The target is a putative catalytic core domain of a MazG-type NTP pyrophosphohydrolase from Archaea, and the sequence shown may be one domain of a larger protein. Enzymes of this family split nucleoside triphosphates, releasing pyrophosphate.

Target sequence: MPTFEEAKRKVAELVVAKGFGNTAREIPNKLLFAFVELGEAGDSWKKGKPRGETIEELIDVIFYVLDASRLIDPTANLDEVFEKKLAKNLTRPPRYGEAFREKLGSWSPRRRSRRLPRAPSSRPAGIRG

The site lies mostly on helices. One part is oily: Pro28, Leu31, Leu32, Phe33, Phe35 and Val36. Beside it is a charged part with Glu40, Asp43, Lys46 and Lys47, and nearby loops add Arg118, Arg123 and Arg128.

The binder is a small protein whose three helices all touch this site. Its structures are predicted, and each binding verdict is computed from how those predicted interfaces score; nothing here is measured.

Starting binder sequence: DDDLDLDDFFDAIDDIDADDSLSFAEKFRRLADLAKKFERKLEEKRAKGDDSDDDEMEFFRFYVELFRKMIKILLKMVDDLEEKAQ

Predicted complex (target, then binder):
């Protein structure tokens, strides 16, 4: 299973190989397309597309976020940042957190969402540079 | 069966991004104009009394509005980054 640093490195290799934007000037563009892909994911889910297609759009969000993170601070170790953030979030009061998790563990979503889609997305795959 | 679809918005974004004749800042300005154009179209459709409480159209209007606000912020970042690189 890839670590965040491994995934970041693979995305950087793709960016270099394809000649996509690879400098700090491109940070706004990486953020833009992360947001575009998030919109694609939301749209595909609302339209009832196959779940696999929605997940692919979310993976594209992750690709852009990893690349933006690399450009923002090339020295940051994303696995260390992740672990520090996770530890910080786990310091929330145990009493509230325990009750909340127990409710979620037995909770069925109340929202009646549209049925899943019948056809795959036709949007071209891949990262935009 | 409306002609206004979020896929049309995404396709237009891709067209602007693919235009190598546009500078980086020009692409973001065109994206801001695109968002304003779609926002107006969506409001005209809503004002005509289309009675669709369709979750798709609600998401579409919300996303385009948020995109317009975000692109203003990103354009300012682009301007700042270009100034620092000078």
């Amino acid at each position: 299973m890839p670590t965040f640093e491994e995934a970041k490195r693979k995305v950087a290799e793709l960016v270099v190989a394809k000649g996509f934007g690879n400098t700090a000037r491109e940070i706004p563009n990486k953020l833009l397309f992360a947001f575009v892909e998030l919109g694609e994911a939301g749209d595909s889910w609302k339209k009832g597309k196959p779940r696999g297609e929605t997940i692919e759009e979310l993976i594209d969000v992750i690709f852009y976020v990893l690349d933006a993170s690399r450009l923002i601070d090339p020295t940051a170790n994303l696995d260390e940042v992740f672990e520090k953030k996770l530890a910080k979030n786990l310091t929330r009061p145990p009493r509230y957190g325990e009750a909340f998790r127990e409710k979620l563990g037995s909770w069925s979503p109340r929202r009646r969402s549209r049925r899943l889609p019948r056809a795959p997305s036709s949007r071209p795959a891949g990262i935009r540079g | 069966d409306d002609d206004l679809d979020l896929d049309d918005f995404f396709d237009a974004i891709d067209d602007i991004d693919a235009d190598d004749s546009l500078s980086f800042a020009e692409k973001f300005r065109r994206l801001a104009d695109l968002a304003k154009k779609f926002e107006r179209k969506l409001e005209e459709k809503r004002a005509k009394g289309d009675d669709s409480d369709d979750d798709e159209m609600e998401f579409f209007r919300f996303y385009v509005e948020l995109f317009r606000k975000m692109i203003k912020i990103l354009l300012k970042m682009v301007d700042d980054l270009e100034e620092k690189a000078q």

Each step tests mutations on the parent sequence, meaning the best design so far.

Step 1

Might the Leu6Val + Leu74Ala variant be expected to bind the target more poorly? In the parent sequence, Leu6 in helix 1 packs against the target's Asp43. Leu74 in helix 3 packs against the target's Pro28, Leu31 and Leu32.

Result: Yes, much poorer binding is predicted, and the parent sequence stays. The model gives no trustworthy pose, so new contacts can't be read. Alanine is probably too small to fill leucine's place on the oily patch, though the two mutations aren't separated.

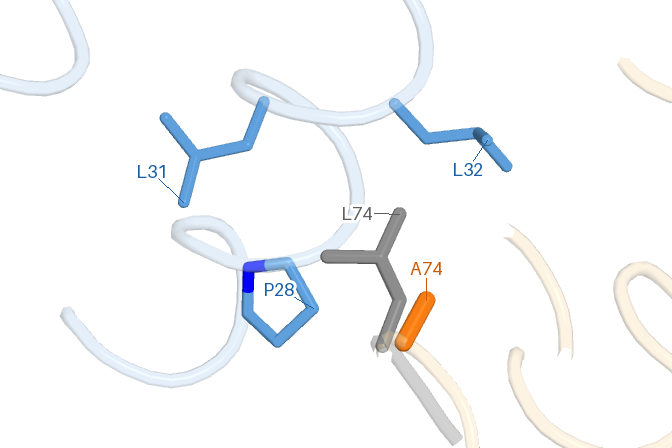
Leu74Ala near the target's Pro28, Leu31 and Leu32, with the old side chain gray, the new one orange and the target's residues blue. The close-ups each come from a single predicted structure, whose polar contacts are dashed; the description keeps to bonds found in a majority of the models.

Step 2

Is there any binding benefit from Asp55Gly + Met77Trp? Both positions are in helix 3. Asp55 packs on the target's Lys46 and forms a salt bridge with it, while Met77 packs on the target's Pro28.

Result: None. It's a large predicted liability, so the parent sequence is kept. Gly55 only just reaches Lys46. Trp77 covers Ile27, Pro28 and Leu31, but binder Phe24 loses Asn29 and Leu74 loses Leu31. The bulky tryptophan may crowd its neighbors, although the lost salt bridge could also matter.

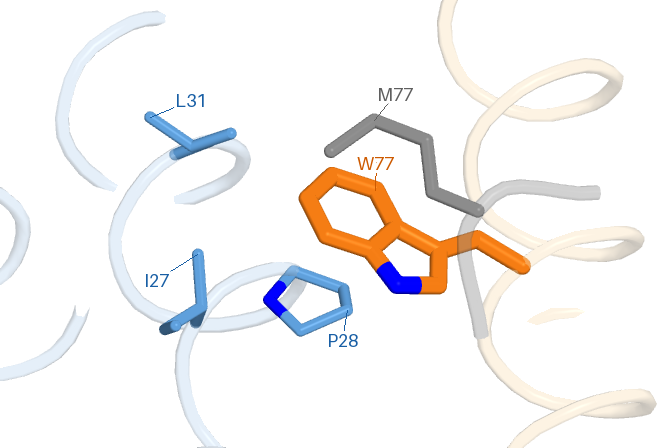
Met77Trp beside the target's Ile27, Pro28 and Leu31.

Step 3

Could you possibly give me your verdict on Phe28Arg + Glu82Asp: a help, a hindrance, or neither for binding the target? Phe28 in helix 2 packs on the target's Pro28 and Leu32. Glu82, near the end of helix 3, merely grazes the target's Arg25.

Result: A hindrance, and a large one by prediction. The parent sequence doesn't change. No reliable pose emerges to show what Arg28 or Asp82 touches. A likely reason is that arginine's charge suits an oily surface poorly.

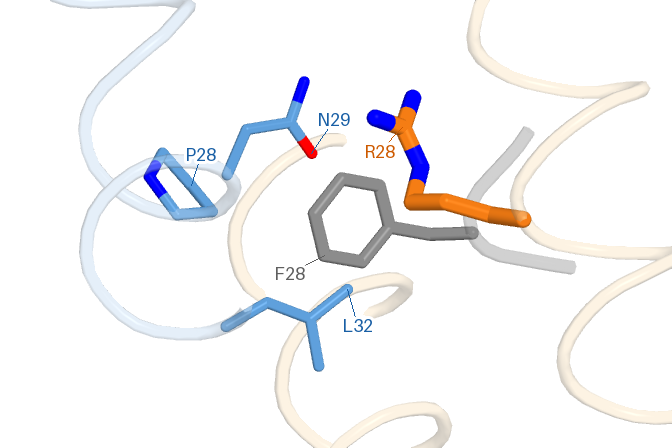
Phe28Arg near the target's Pro28, Asn29 and Leu32.

Step 4

Consider Phe24Asp + Leu66Tyr. Does it raise, lower, or preserve binding to the target? Phe24 in helix 2 packs on the target's Asn29, and Leu66 in helix 3 packs on the target's Phe35.

Result: It raises predicted binding, and this variant becomes the parent sequence. Asp24 now sits near the like-charged Glu26 of the target, and Tyr66 has only a marginal touch on Phe35. Elsewhere, binder Phe28 gains Asn29 while Ile13 loses Phe33. These contacts don't explain the gain.

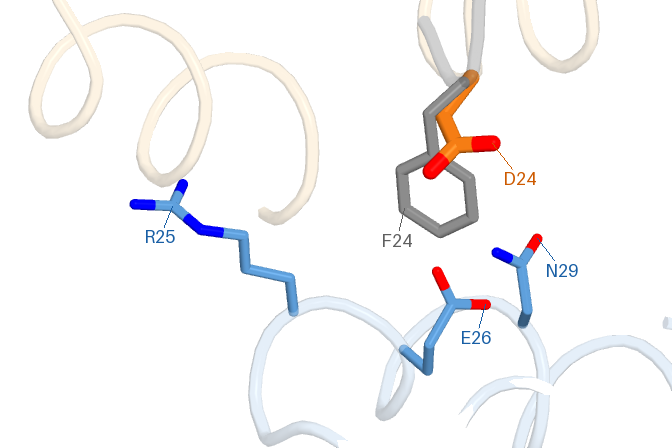
Phe24Asp near the target's Arg25, Glu26 and Asn29.

Step 5

Tag the Asp17Met + Glu56Tyr variant with one of: better, worse, tie. Asp17 in helix 1 packs on the target's Phe33. Glu56 in helix 3 packs on the target's Lys47 but lies close to Asp43, which carries the same negative charge.

Result: Better, by prediction, and the pair is carried forward in the parent sequence. Met17 packs on both Leu32 and Phe33. Tyr56 hydrogen-bonds to Asp43 and packs on Lys46 and Lys47, and binder Asp7 gains packing on Ser121. Removing a negative charge beside Asp43 probably helps, but the share due to each mutation is unknown.

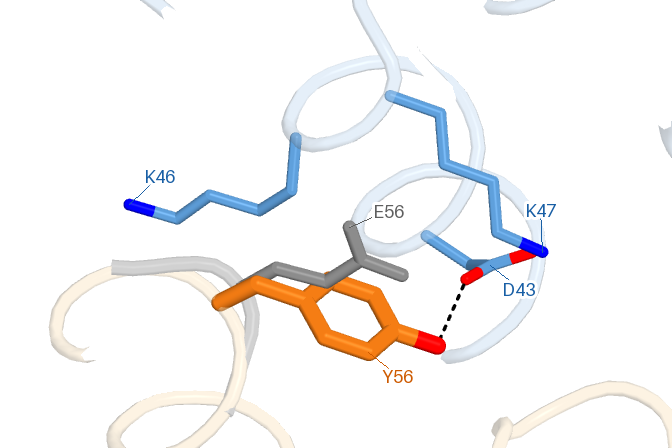
Glu56Tyr at the target's Asp43, Lys46 and Lys47, with the old binder laid onto the new pose.

Step 6

Would Tyr63Ile + Glu82Thr help or hurt the interaction with the target? Tyr63 in helix 3 packs on the target's Phe35 and Gly39, and its side chain hydrogen-bonds to the backbone of Phe35. Glu82 has only a slight touch on Arg25.

Result: Hurt, and badly, according to the prediction. The parent sequence remains in place. The variant yields no pose firm enough to read. Isoleucine's side chain can't make a hydrogen bond, which probably contributes to the loss.

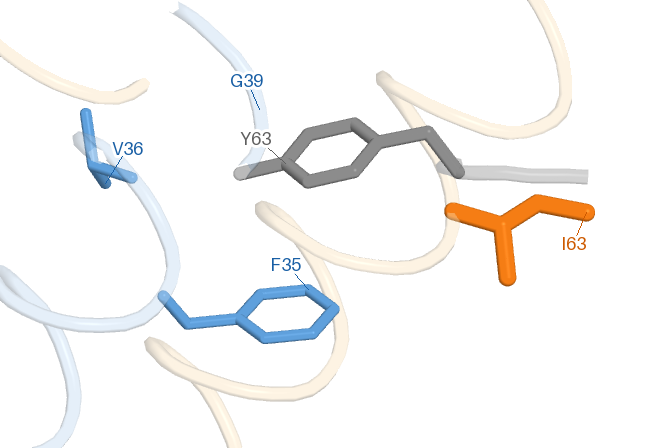
Tyr63Ile near the target's Phe35, Val36 and Gly39, with the variant laid onto the earlier design's pose.

Step 7

Might the Asp5Ala + Met77Thr variant be expected to bind the target more poorly? Asp5, in the loop before helix 1, forms a salt bridge with the target's Lys47, though like-charged Asp43 is close. Met77 now packs on the target's Pro28 and Leu31.

Result: Yes, poorer binding is predicted, and the parent sequence holds. Ala5 has no steady contact with the target, and Thr77 scarcely meets Pro28. Binder Asp7 also loses its packing on Ser121. Alanine can't replace the charge pairing with Lys47, a plausible part of the loss.

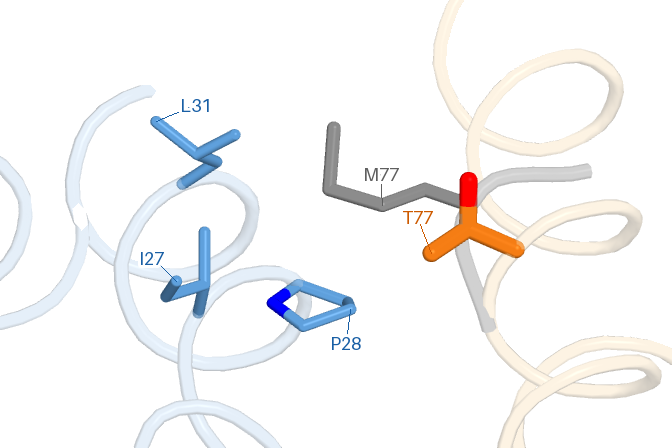
Met77Thr near the target's Ile27, Pro28 and Leu31.

Step 8

Is there any binding benefit from Asp5Gly + Phe59Trp? Asp5 pairs with the target's Lys47, as before. Phe59 in helix 3 packs on the target's Gly42 and Lys46.

Result: None. It's a predicted liability, and the parent sequence is retained. Trp59 packs on the same two residues, whereas Gly5 makes no lasting contact. The missing salt bridge is the clearest change and may explain the loss; the effect of tryptophan alone is unknown.

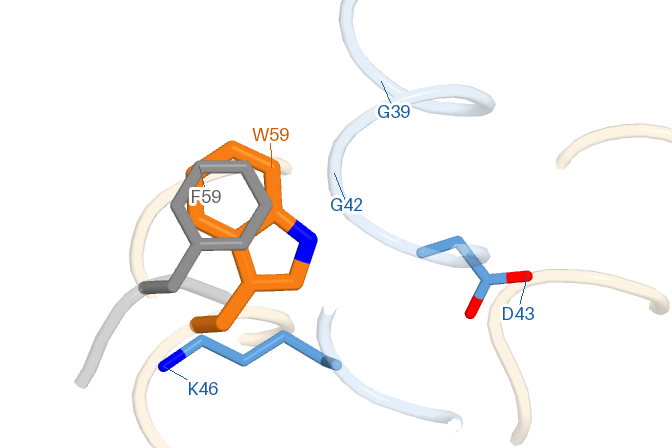
Phe59Trp near the target's Gly39, Gly42, Asp43 and Lys46.

Step 9

Could you possibly give me your verdict on Phe59Tyr + Phe67Asp: a help, a hindrance, or neither for binding the target? Phe59 packs on the target's Gly42 and Lys46. Phe67, farther along helix 3, packs on the target's Leu32 and Phe35.

Result: A hindrance, with a large predicted loss. The parent sequence stands. The new contacts are unknown because the predicted pose can't be trusted. Aspartate's negative charge is probably a poor match for oily Leu32 and Phe35, but Phe59Tyr isn't tested separately.

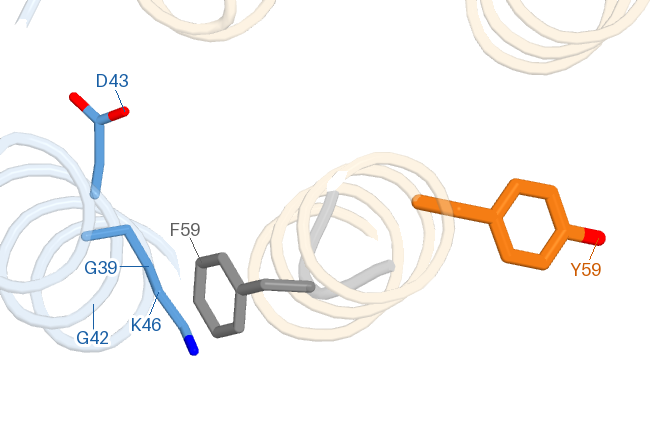
Phe59Tyr near the target's Gly39, Gly42, Asp43 and Lys46, with the variant laid onto the earlier design's pose.

Step 10

Consider Leu6Val + Asp14Tyr + Tyr66Leu + Phe67Tyr. Does it raise, lower, or preserve binding to the target? Leu6 packs on the target's Asp43. Asp14 in helix 1 forms salt bridges with Arg123 and Arg128, Tyr66 brushes Phe35, and Phe67 packs on Leu32 and Phe35.

Result: It lowers predicted binding, so the parent sequence is unchanged. Val6 keeps Asp43. Tyr14 packs on Phe33 and Val36 and hydrogen-bonds to Glu40. Leu66 packs on Phe35, and Tyr67 keeps Phe35 but loses Leu32. Binder Phe59 gains Asp43, while Asp7 loses Ser121. Losing the charge pairing with two arginines may outweigh Tyr14's new contacts.

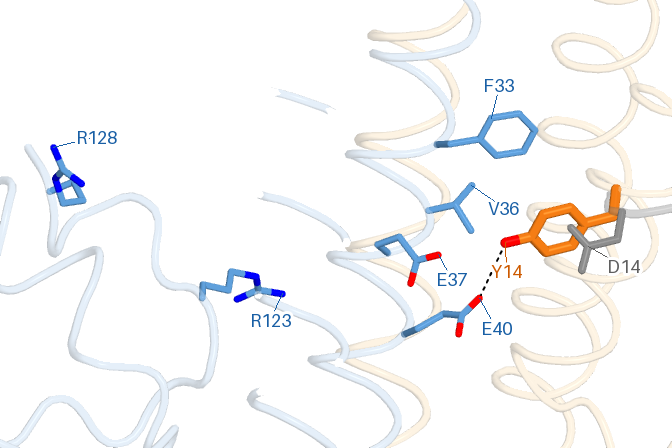
Asp14Tyr near the target's Phe33, Val36, Glu37, Glu40, Arg123 and Arg128.

Step 11

Tag the Tyr56Asp + Phe67Tyr variant with one of: better, worse, tie. Tyr56 hydrogen-bonds to the target's Asp43 and packs on Lys46 and Lys47. Phe67 packs on the target's Leu32 and Phe35.

Result: Worse, by a wide predicted margin, and the parent sequence stays. Asp56 only skims Lys46 and Arg115, and Tyr67 keeps Phe35 but not Leu32. The backbone of binder Asp55 gains a hydrogen bond to Lys46, though its packing there goes, as does Asp7's on Ser121. Aspartate has no ring to cover the two lysines, which probably matters.

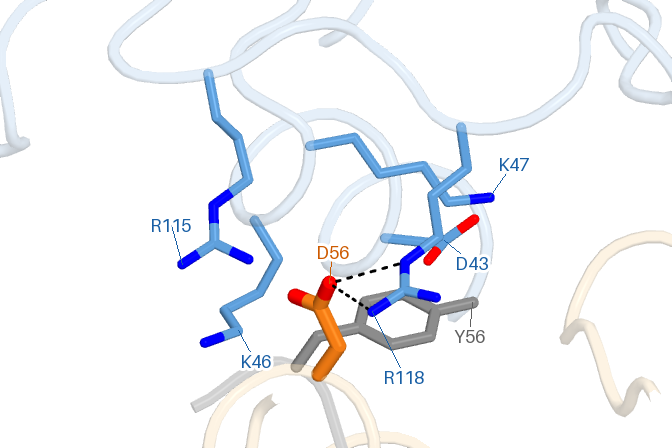
Tyr56Asp near the target's Asp43, Lys46, Lys47, Arg115 and Arg118.

Step 12

Would Leu4Ile + Leu31Arg + Phe67Leu + Leu74Tyr help or hurt the interaction with the target? Leu4, in the opening loop, has no steady target contact. Leu31 in helix 2 packs on the target's Leu32, Phe67 on Leu32 and Phe35, and Leu74 on Leu31 and Leu32.

Result: Hurt, with a large predicted drop. The parent sequence isn't replaced. With no dependable pose, the new contacts stay unknown. Placing arginine's charge against oily Leu32 is one likely problem, but four mutations change together.

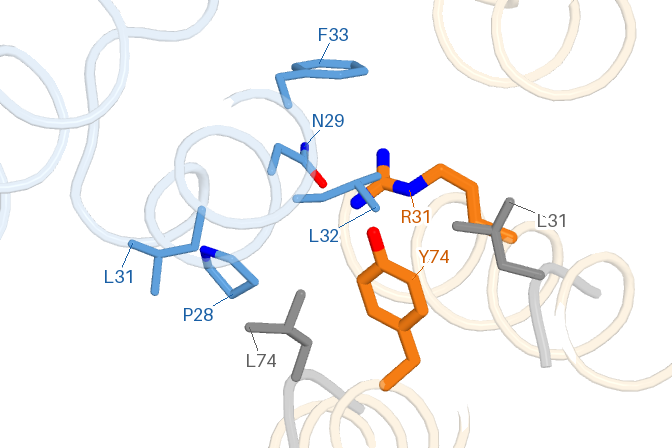
Leu74Tyr and Leu31Arg near the target's Pro28, Asn29, Leu31, Leu32 and Phe33, with the variant laid onto the earlier design's pose.

Step 13

Might the Asp7Glu + Asp55Gly variant be expected to bind the target more poorly? Asp7 in helix 1 forms a salt bridge with the target's Lys47, and packs on and hydrogen-bonds to Ser121, despite like-charged Glu40 and Asp43 nearby. Asp55 packs on and forms a salt bridge with Lys46.

Result: No; predicted binding is about the same, and the parent sequence is kept. Glu7 still pairs with Lys47 and lies near Asp43, but its Ser121 contacts are gone. Gly55 hardly meets Lys46. The Ser121 contacts therefore seem dispensable.

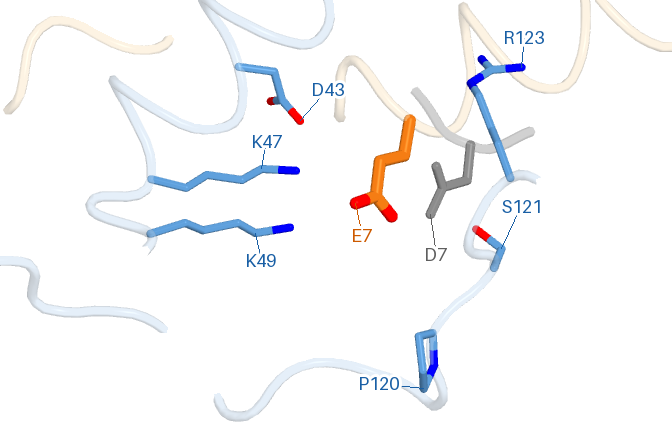
Asp7Glu near the target's Asp43, Lys47, Lys49, Pro120, Ser121 and Arg123.

Step 14

Is there any binding benefit from Asp14Ser + Asp53Val + Leu74Asn + Glu82Tyr? Asp14 forms salt bridges with the target's Arg123 and Arg128. Asp53, in the loop before helix 3, grazes Arg115. Leu74 packs on Leu31 and Leu32, and Glu82 lightly touches Arg25.

Result: None. It's a severe predicted liability, and the parent sequence remains. The whole pose shifts. Ser14 and Val53 have no steady contact, Asn74 just reaches Pro28, and Tyr82 packs on Arg25. Binder Asp7 loses Ser121 and Phe10 loses Val36. Polar asparagine is probably a poor substitute for leucine on the oily patch.

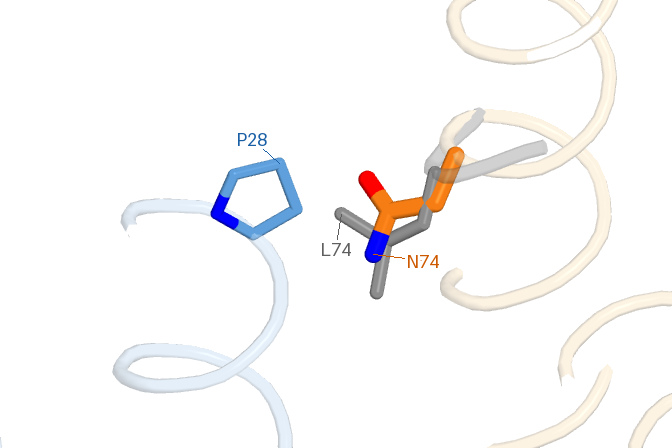
Leu74Asn near the target's Pro28, with the old binder laid onto the new pose.

Step 15

Could you possibly give me your verdict on Leu6Tyr + Leu74Val: a help, a hindrance, or neither for binding the target? Leu6 packs on the target's Asp43, and Leu74 on the target's Leu31 and Leu32.

Result: A hindrance, and a large one in the prediction. The parent sequence carries on. Tyr6 keeps Asp43, while Val74 packs on Pro28 and Leu32 but gives up Leu31. Binder Met70 gains Leu31 and Ile71 gains Leu32, yet Ile13 loses Val36, Met17 loses Leu32 and Phe28 loses Pro28. Valine's smaller size may disturb the packing, but the contacts only partly explain so large a drop.

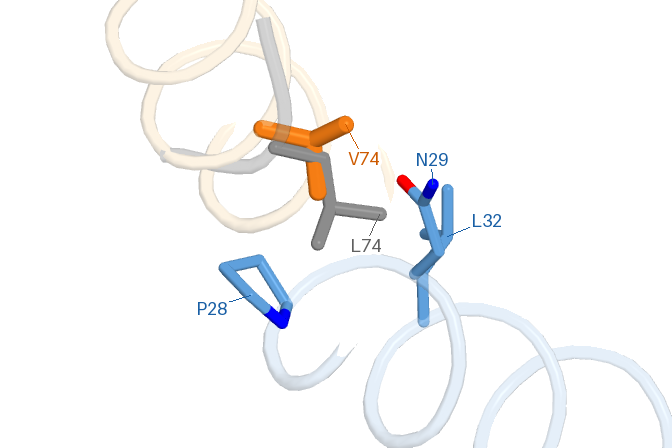
Leu74Val near the target's Pro28, Asn29 and Leu32, with the old binder laid onto the new pose.

Step 16

Consider Asp7Ile + Phe67Leu + Met70Glu + Glu82Asp. Does it raise, lower, or preserve binding to the target? Asp7 pairs with the target's Lys47 and contacts Ser121. Phe67 and Met70, both in helix 3, pack on Leu32 and Phe35. Glu82 touches Arg25 lightly.

Result: It roughly preserves predicted binding, and the parent sequence stays. Ile7 barely contacts Asp43 and Lys47. Leu67 and Glu70 keep Phe35 but lose Leu32, and Asp82 forms a salt bridge with Arg25. Binder Tyr66 and Leu74 gain Phe35 as Tyr63 loses its packing there. The new salt bridge may offset some losses.

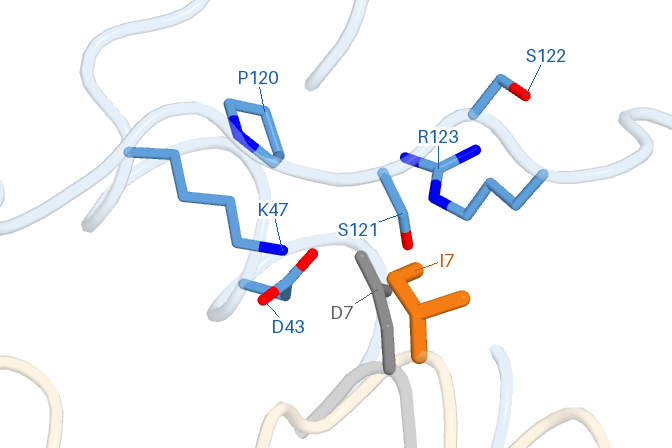
Asp7Ile near the target's Asp43, Lys47, Pro120, Ser121, Ser122 and Arg123.

Step 17

Tag the Ile13Val + Tyr66Trp variant with one of: better, worse, tie. Ile13 in helix 1 packs on the target's Val36. Tyr66 in helix 3 has a slight touch on the target's Phe35.

Result: Tie, by prediction, so the parent sequence isn't replaced. Val13 makes weaker contact with Val36, and Trp66 touches Phe35 as lightly as tyrosine did. Both swaps keep the general character of the side chain, which may be why little changes.

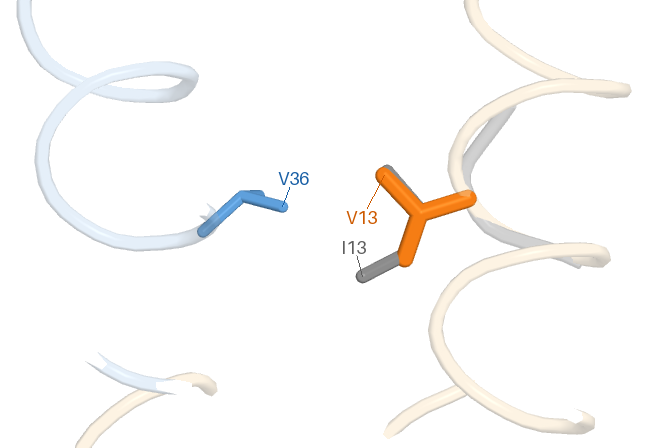
Ile13Val near the target's Val36.

Step 18

Would Asp3Glu + Met57Leu + Met70Phe + Ile71Ala help or hurt the interaction with the target? Asp3, in the opening loop, grazes the target's Arg118. The others are in helix 3: Met57 has no steady target contact, Met70 packs on Leu32 and Phe35, and Ile71 just touches Leu32.

Result: Help, by prediction, and this variant becomes the parent sequence. Glu3 still only grazes Arg118, and neither Leu57 nor Ala71 has a steady contact. Phe70 packs on Leu31 and Phe35, giving up Leu32. Binder Met17 gains Asn29, and Asp7 loses Ser121. Phenylalanine's aromatic ring suits this oily surface, but its share of the gain isn't isolated.

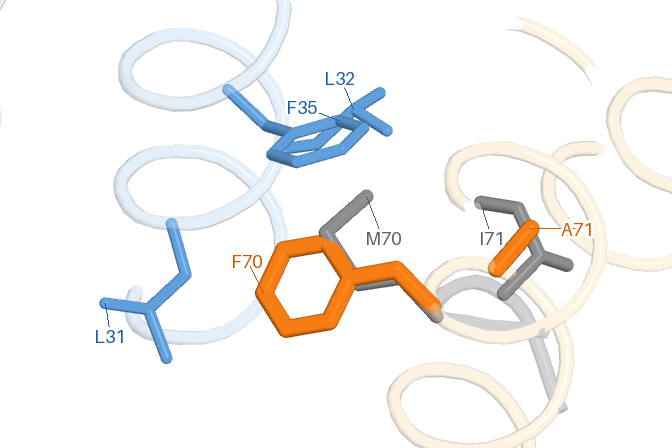
Met70Phe and Ile71Ala near the target's Leu31, Leu32 and Phe35.

The last parent sequence is the best design overall, with predicted binding far better than the starting binder's.

Final binder sequence: DDELDLDDFFDAIDDIMADDSLSDAEKFRRLADLAKKFERKLEEKRAKGDDSDDDYLEFFRFYVEYFRKFAKILLKMVDDLEEKAQ

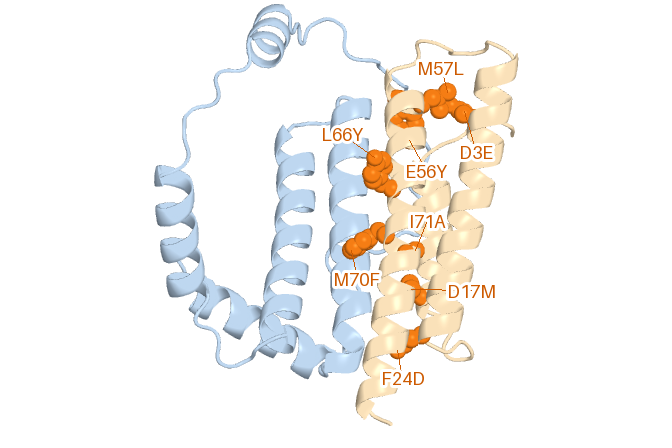
The whole final complex, with the target pale blue, the binder pale orange, and the side chains that differ from the start shown as orange spheres.

What this target wants from a binder

The predictions favor an oily face against the target's Pro28, Leu31, Leu32 and Phe35. Binder Phe28, Leu31, Leu74 and Met77 supply much of it. Alanine, valine, asparagine and tyrosine at position 74 all appear in much weaker variants, and neither tryptophan nor threonine at 77 does well, though always alongside other mutations. Phe70 belongs to the best design, but glutamate there appears in a tie, so that position looks more tolerant. Leucine at 67 also appears in a tie.

Tyrosine looks well suited to positions 63 and 56. Tyr63 combines packing with a hydrogen bond to the backbone of Phe35, and Tyr56 covers Lys46 and Lys47 while bonding to Asp43. Phe59 is best kept, since neither tryptophan nor tyrosine there comes with a gain.

Negative charge seems useful at Asp5, facing Lys47, and at Asp14, facing the loop arginines. Positions 7, 13 and 66 look more forgiving, and the loss of Asp55's salt bridge is tolerated in one tie.

What to avoid, on these predictions, is charge against the oily patch at positions 28, 31 or 67, a shrunken or polar side chain at 74, and an acidic one at 56 beside Asp43. Most mutations were tested in company, so these are leads to test one at a time.